The target is the NinB protein from Lentisphaerota, or possibly one domain of it.

Target sequence: MRVTFRLEHKEETAADIAAAIARTGKVLPPGEYRVVIEPVTKERTNEQNRFYWAVLNEIAEATGNGNEDLHEHFRARFLQDRSCTPARIRSTTELSVREFTRYIDQILEFVGTQYGITVSLSREF

Starting minibinder: SLPPPQEWNFRAGAESAEETMRRVAARVVATIERILALVPPDIEVDIDIDLDPDERVLRITIIIH

In silico complex, binder last:
């Protein structure tokens, strides 16, 4: 049995989680069971990646640059890993959902404040 | 950094199934709440509950976006 609960901006009730667990007890074979509760960070989504490249394309059109050049430029600016010697530049494929959201927000703020560019795309995530 | 996985055992069929699963559910919820207290409130979270009856593992994955 597998069930997913979403606890986004609403408080998920303990009753819904408890009910899902209780439903397993009705069909659970006798025996000894192990419970594992594991927190993880979700990796970036395909939707975020598609939005990222759409943003780069709009900036590229507005500035006369190539989208790959902008990709390298913004990674160098915002994704330096200074825990290494010498510092390395992270790939966007290394980013979690939260990190990628922040990275895109940094780009939008940077081009808005430094170049006067307002990206007209809407984010549906 | 994230807290380590939390693990324990329970026995099904040794007592009332309702009482057993109520106790399991209560401990799972309490554990989830302790973990979520460490997560900023504006962060999206999914709770994935997976029971594998062949491996006899109840796995709760707290996915922090």
């Amino acid at each position: 049995m597998r069930v997913t609960f979403r606890l986004e901006h609403k408080e998920e009730t303990a009753a819904d989680i408890a009910a899902a667990i209780a439903r397993t007890g009705k069909v659970l074979p006798p025996g000894e069971y192990r419970v594992v509760i594991e927190p993880v960070t979700k990796e970036r989504t395909n939707e975020q990646n598609r939005f990222y490249w759409a943003v780069l394309n709009e900036i590229a059109e507005a500035t006369g640059n190539g989208n790959e050049d902008l990709h390298e430029h913004f990674r160098a600016r915002f994704l330096q890993d200074r825990s290494c010697t010498p510092a390395r530049i992270r790939s966007t494929t290394e980013l979690s959902v939260r990190e990628f959201t922040r990275y895109i927000d940094q780009i939008l703020e940077f081009v808005g404040t430094q170049y006067g560019i307002t990206v007209s795309l809407s984010r549906e995530f | 950094s994230l807290p380590p996985p939390q693990e324990w055992n329970f026995r099904a069929g040794a007592e009332s199934a309702e009482e057993t699963m109520r106790r399991v559910a209560a401990r799972v919820v309490a554990t989830i709440e302790r973990i979520l207290a460490l997560v900023p409130p504006d962060i999206e979270v999914d709770i994935d509950i997976d029971l594998d009856p062949d491996e006899r593992v109840l796995r709760i994955t707290i996915i922090i976006h």

None of these binders has been made or tested; all structures and binding effects are predictions.

Would A12V/I60V/I64V hurt how this binder sticks to the target? No, it is predicted to help. In the binder's first strand, Val12 keeps alanine's backbone hydrogen bond to target Gly31 and its contact with Tyr33, but trades Leu28 for Pro30. In the third strand, Val60 and Val64 preserve the backbone pairing. Valine suits strands, which may contribute, though no single mutation can be credited. This variant becomes the parent, the design on which further mutations are made.

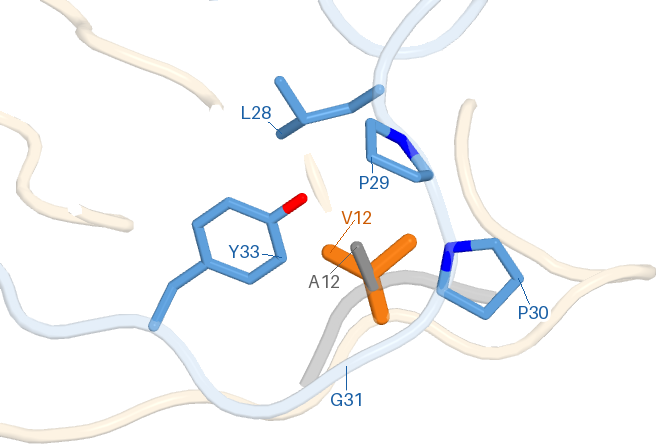
A12V near target Leu28, Pro30, Gly31 and Tyr33, with the old binder overlaid on the new pose: old side chain gray, new one orange, target blue. Here and below, any dashes link polar atoms that lie close in one sampled model; the text follows the consensus of the predictions, so the two can differ.

Does the F10M/A25F variant gain or lose affinity? It is predicted to lose a great deal. Met10 keeps phenylalanine's contacts with target Tyr33 and Val35. In the binder's helix, Ala25 sits against target Ala18 and Ile21, whereas Phe25 touches only Ile21. Binder Ala17 and Glu18 also leave target Gly25, suggesting that the ring wedges the two helices apart.

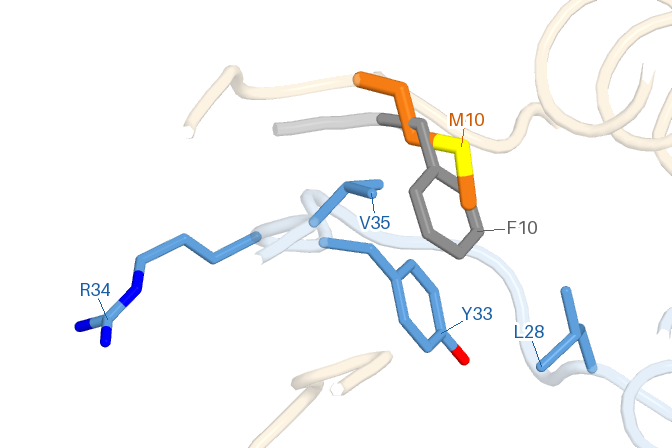
F10M beside target Leu28, Tyr33 and Val35.

Does R11H/L51Q/I62F weaken binding? Yes, in the prediction it does. His11 replaces a salt bridge to target Glu32 with a hydrogen bond. Polar Gln51, in the second strand, keeps its backbone bond to target Met1 but gives up leucine's contacts with Thr24 and Leu28. Phe62 adds contact with target Ile37, apparently too little to compensate.

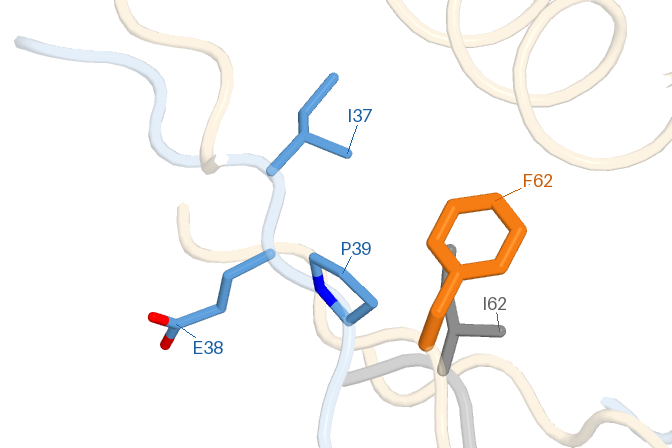
I62F beside target Ile37, Glu38 and Pro39.

Is V12F/V29R/R56I a stronger binder than the parent? No, it is modelled as far weaker. Phe12 reaches target Gly25 and Leu28 in place of Pro30. Arg29, in the helix, exchanges valine's contact with target Ile17 for Ala14 and Ala15, while Ile56 lacks arginine's hydrogen bond to the target's Pro30 backbone. Binder Ala17 and Glu18 again lose target Gly25, perhaps displaced by the new ring.

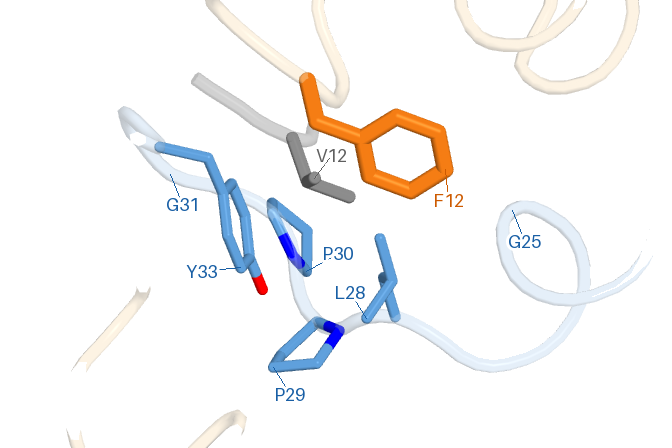
V12F among target Gly25, Leu28, Pro30 and Tyr33.

If we introduce F10L/I49R, should we expect the binder to improve? No, expect a steep decline. Leu10 still touches target Val35 but loses the side-chain contact with Tyr33. Ile49 reaches from the second strand into a hydrophobic cluster of target Met1, Phe5, Ile17 and Ile21; Arg49 abandons it and touches only Val3. A charged side chain is probably a poor fit for such an oily site.

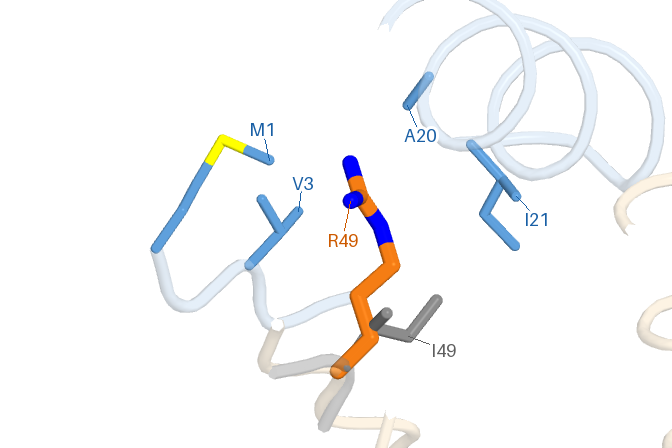
I49R near target Met1, Val3 and Ile21, with the old binder overlaid on the new pose.

Would A37D/R56K hurt the binder's hold on the target? No, it should actually help. Lys56, at the start of the third strand, gives up the hydrogen bond to target Pro30 but lies along Gly31 and Glu32 as well as Tyr33, and its positive charge may suit Glu32. Position 37 in the helix has no steady target contact before or after, so its part is unclear. Both mutations pass into the new parent.

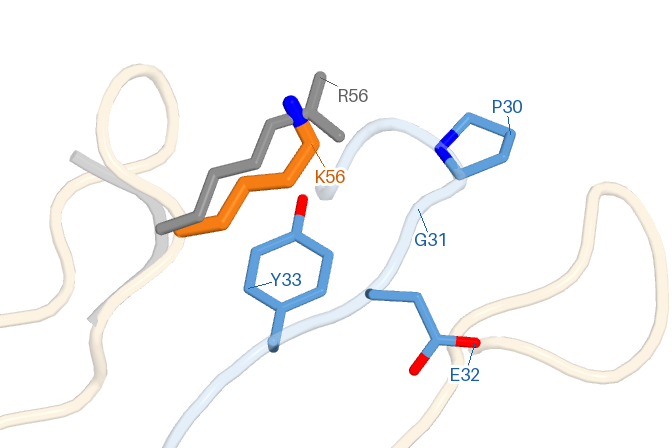
R56K beside target Pro30, Gly31, Glu32 and Tyr33.

Does A25I/L58R gain or lose affinity? It is predicted to lose heavily, and the variant cannot be placed reliably on the target. In the parent, Ala25 fits against target Ala18 and Ile21, and Leu58 meets target Ile21 and Val35. Crowding the first site or burying a charge in the second could be responsible, but there are no dependable new contacts to judge by.

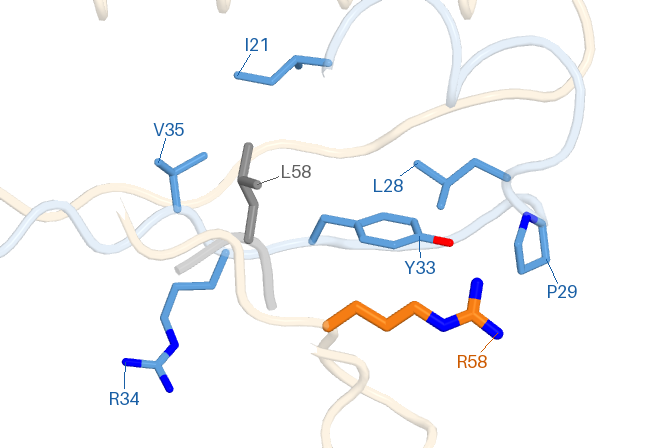
L58R near target Ile21, Tyr33 and Val35, with the variant overlaid on the parent's pose.

Does E18S/I47Y weaken binding? Yes, severely, according to the prediction. Short Ser18 only grazes target Gly25 and Lys26, which glutamate rests against. Tyr47 still touches target Ile17, but its backbone bond moves from Phe5 to Leu7, and binder Glu44 loses its salt bridge to target Arg6. The bulky ring may push the second strand out of register.

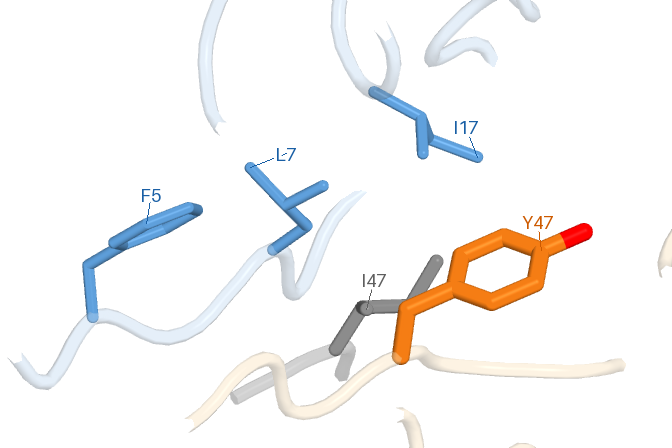
I47Y beside target Phe5, Leu7 and Ile17.

Is V29K/K56M a stronger binder than the parent? Yes, it is predicted to be stronger. Lys29 keeps target Ala14 and Ala18 and swaps Ile17 for Ala15, while binder Ala25, Glu33 and Leu36 gain contacts along the same target helix. Met56 retains lysine's contacts with target Gly31, Glu32 and Tyr33, so a positive charge seems unnecessary there. The helices may simply sit together better, and this variant becomes the parent.

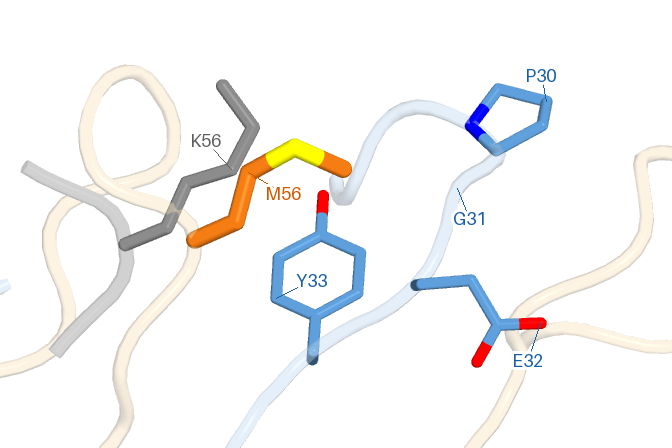
K56M beside target Pro30, Gly31, Glu32 and Tyr33.

If we introduce R22H/M56E, should the binder improve? No, expect no meaningful change. His22 settles against target Ala22, which arginine only brushes. Glu56 loses target Gly31 but keeps Glu32, Tyr33 and the backbone bond to Arg34. Position 56 seems tolerant even of a negative charge, although opposing effects could be cancelling. The parent stays.

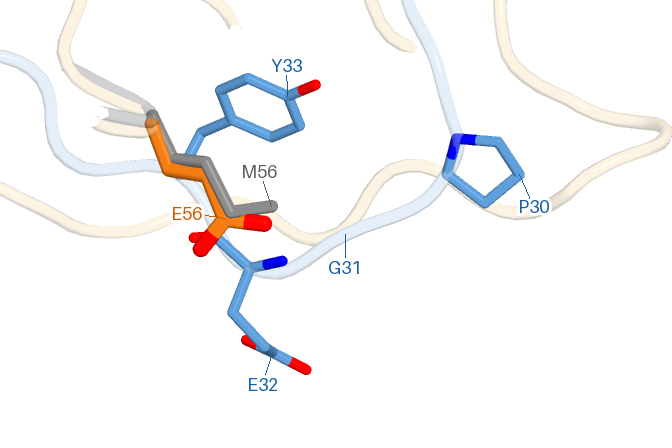
M56E near target Gly31, Glu32 and Tyr33, with the old binder overlaid on the new pose.

Would A25W/I47V hurt binding? Yes, it is predicted to hurt badly. Trp25 gains target Ile17 but loses Ala22, and binder Ala17 and Glu18 come away from target Gly25, again suggesting too much bulk between the helices. Val47 touches target Leu7 but forfeits isoleucine's contact with Ile17 and its backbone bond to Phe5.

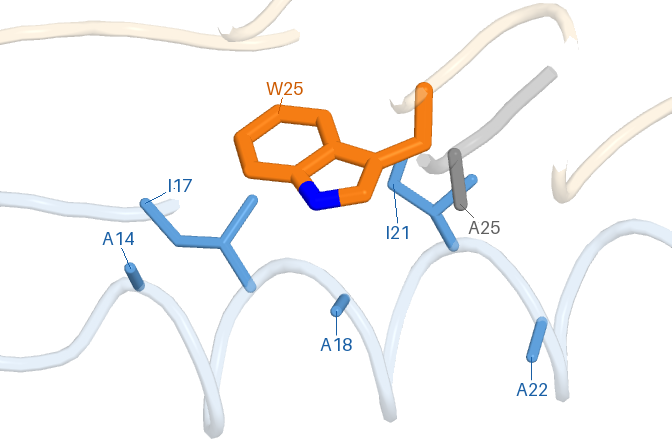
A25W among target Ile17, Ala18, Ile21 and Ala22.

Does Q6R/E7Y gain or lose affinity? It loses predicted affinity. In the first strand, Arg6 makes the same backbone bond to target Ile37 as glutamine. Tyr7 still touches target Val36 but cannot form glutamate's salt bridge with Arg34, the likeliest source of the loss.

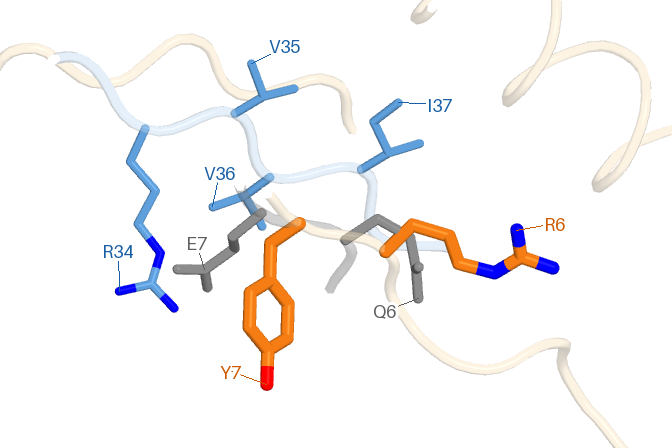
E7Y and Q6R beside target Arg34, Val36 and Ile37.

Does E7Q/T61Y weaken binding? Yes, the modelled drop is large. Gln7 is close to glutamate in shape but neutral, so the bridge to target Arg34 disappears again. In the third strand, Tyr61 leaves threonine's partner, target Val40, for Glu38, Val97 and Arg98, and neighboring Ile62 loses target Pro39. Reaching new surface apparently does not repay these losses.

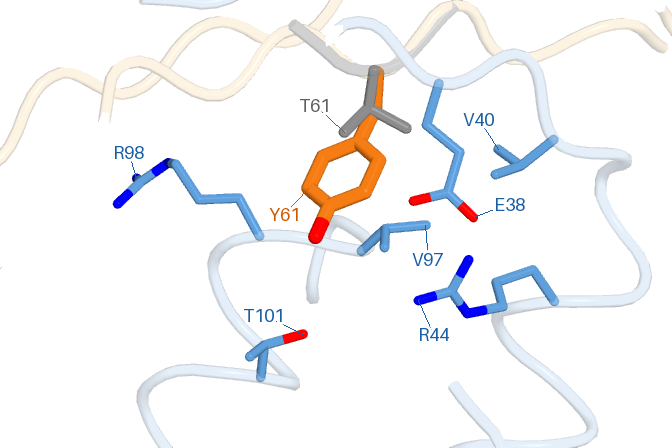
T61Y near target Glu38, Val40, Val97 and Arg98, with the old binder overlaid on the new pose.

Is A25V/E33K/E44S a stronger binder than the parent? No, it is predicted to be much weaker. Val25 loses target Ala22, and binder Ala17 and Glu18 lose their hold on the target helix, so even valine may be too large. Lys33 drops glutamate's contact with target Ala14, and Ser44, in a loop, gives up the salt bridge to target Arg6.

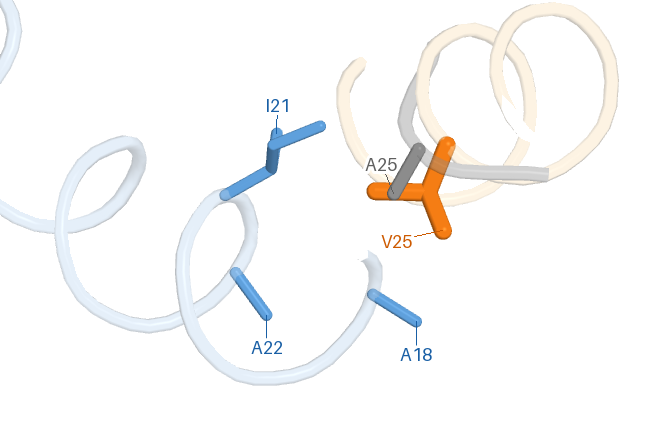
A25V beside target Ala18, Ile21 and Ala22.

If we introduce L2I/D50Y, should we expect an improvement? No, expect a sharp decline. Near the binder's N-terminus, Ile2 keeps target Pro39 and Val40 but loses Thr41. Tyr50 still lies against target Arg2, without aspartate's salt bridge. A bridge between binder Asp37 and target Lys10, present in this parent, also vanishes, so lost charge pairing is a plausible cause.

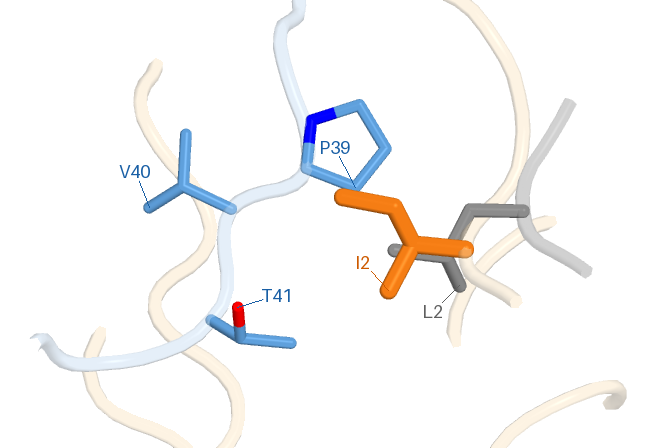
L2I beside target Pro39, Val40 and Thr41.

Would L51I/V60K hurt how the binder sticks? Yes, it is predicted to hurt greatly, and the binder shifts on the target. Ile51 bonds to the backbone of target Val3 instead of Met1 and leaves Thr24 and Leu28 for Ile21 and Val35. Lys60 makes no steady contact, where valine pairs with target Val36 and Glu38 and touches Ile37. A charge facing that hydrophobic residue may upset the strand pairing.

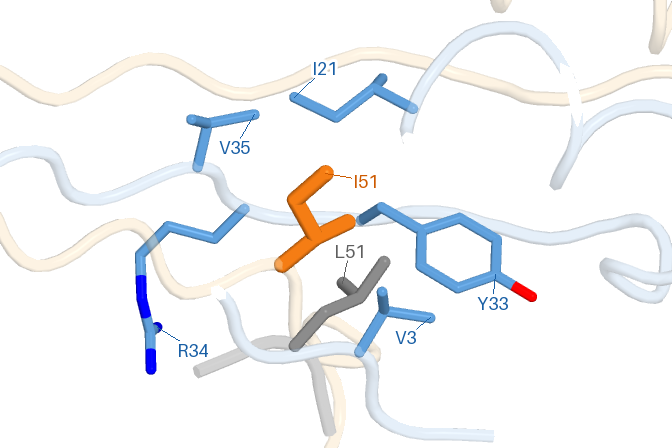
L51I near target Val3, Ile21, Tyr33 and Val35, with the old binder overlaid on the new pose.

Does A17G/A25G gain or lose affinity? Neither; predicted affinity is about the same. Without their methyl groups, binder Gly17 only skims target Gly25, and binder Gly25 only skims target Ala18 and Ile21. Binder Met21 gains target Ile21, perhaps compensating. Smallness seems to matter more at position 25 than the contacts alanine makes. The parent is kept.

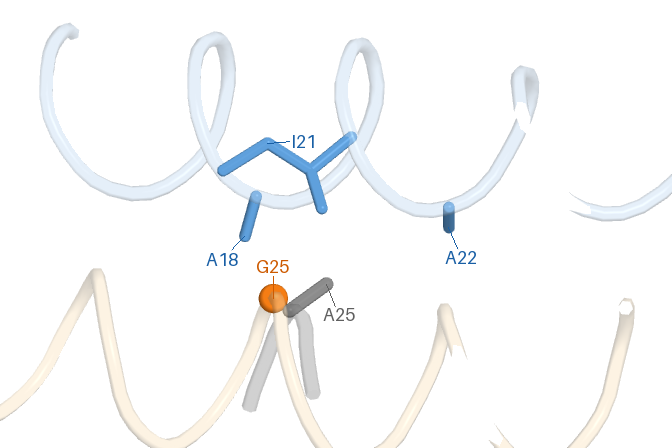
A25G beside target Ala18, Ile21 and Ala22.

Does L36R/L51V weaken binding? Yes, the predicted loss is large. In the helix, Leu36 rests against target Leu7 and Lys10; Arg36 hardly reaches Leu7, and binder Asp37 loses its bridge to Lys10, possibly because of the added positive charge. Shorter Val51 keeps its backbone bond to target Met1, but of leucine's contacts with Met1, Thr24, Leu28 and Tyr33, only Thr24 remains.

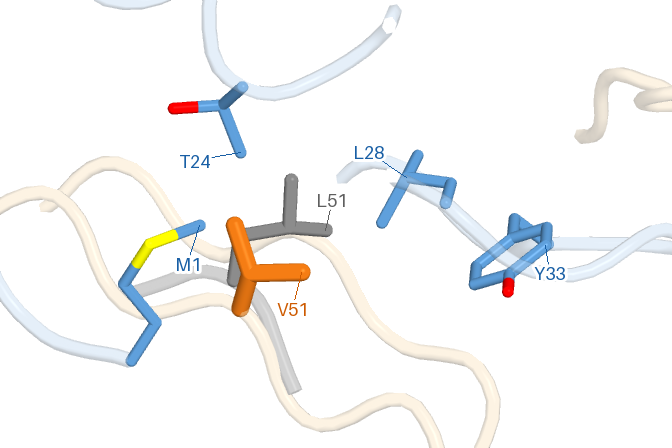
L51V among target Met1, Thr24, Leu28 and Tyr33.

The best design overall is therefore the parent reached with V29K/K56M. It differs from the start by A12V/V29K/A37D/R56M/I60V/I64V and is predicted to bind far better, with a confidently modelled interface.

Final sequence: SLPPPQEWNFRVGAESAEETMRRVAARVKATIERILDLVPPDIEVDIDIDLDPDEMVLRVTIIVH

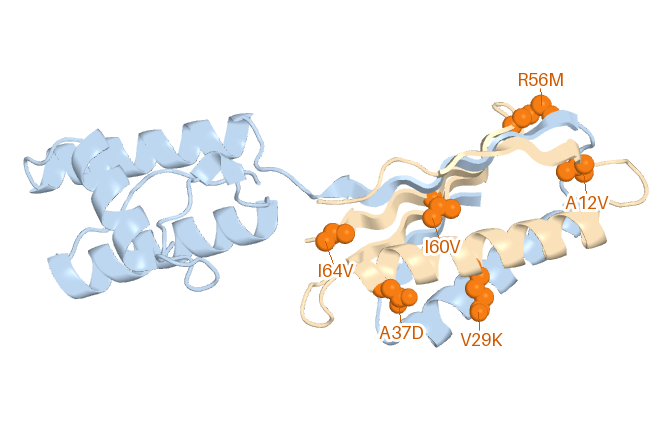
The final complex, with the target pale blue, the binder pale orange and side chains that differ from the start as orange spheres.

For this target, the predictions favor a binder whose strands pair through their backbones with target Met1 to Leu7 and Gly31 to Val40, while its helix lies close against the target's. Hydrophobic side chains carry the center: binder Ile47 and Ile49 against target Ile17, Leu51 against Thr24, Leu28 and Tyr33, and Trp8, Phe10, Leu58 and Val60 around Val35 and Ile37. Acidic residues suit the edges, where binder Glu7, Asp37, Glu44 and Asp50 meet target Arg34, Lys10, Arg6 and Arg2. The best design also has valine at binder position 12, lysine at 29 and leucine at 36, while 56 accommodates several long side chains.

The predictions disfavor anything larger than alanine at binder position 25, positive charges at 36, 49, 58 or 60, aromatic rings at 12, 47 or 61, replacing Leu51, and removing the acids at 7, 44 or 50. Because every variant combines mutations, these preferences are inferences, best supported where they recur, as at positions 7, 25 and 51.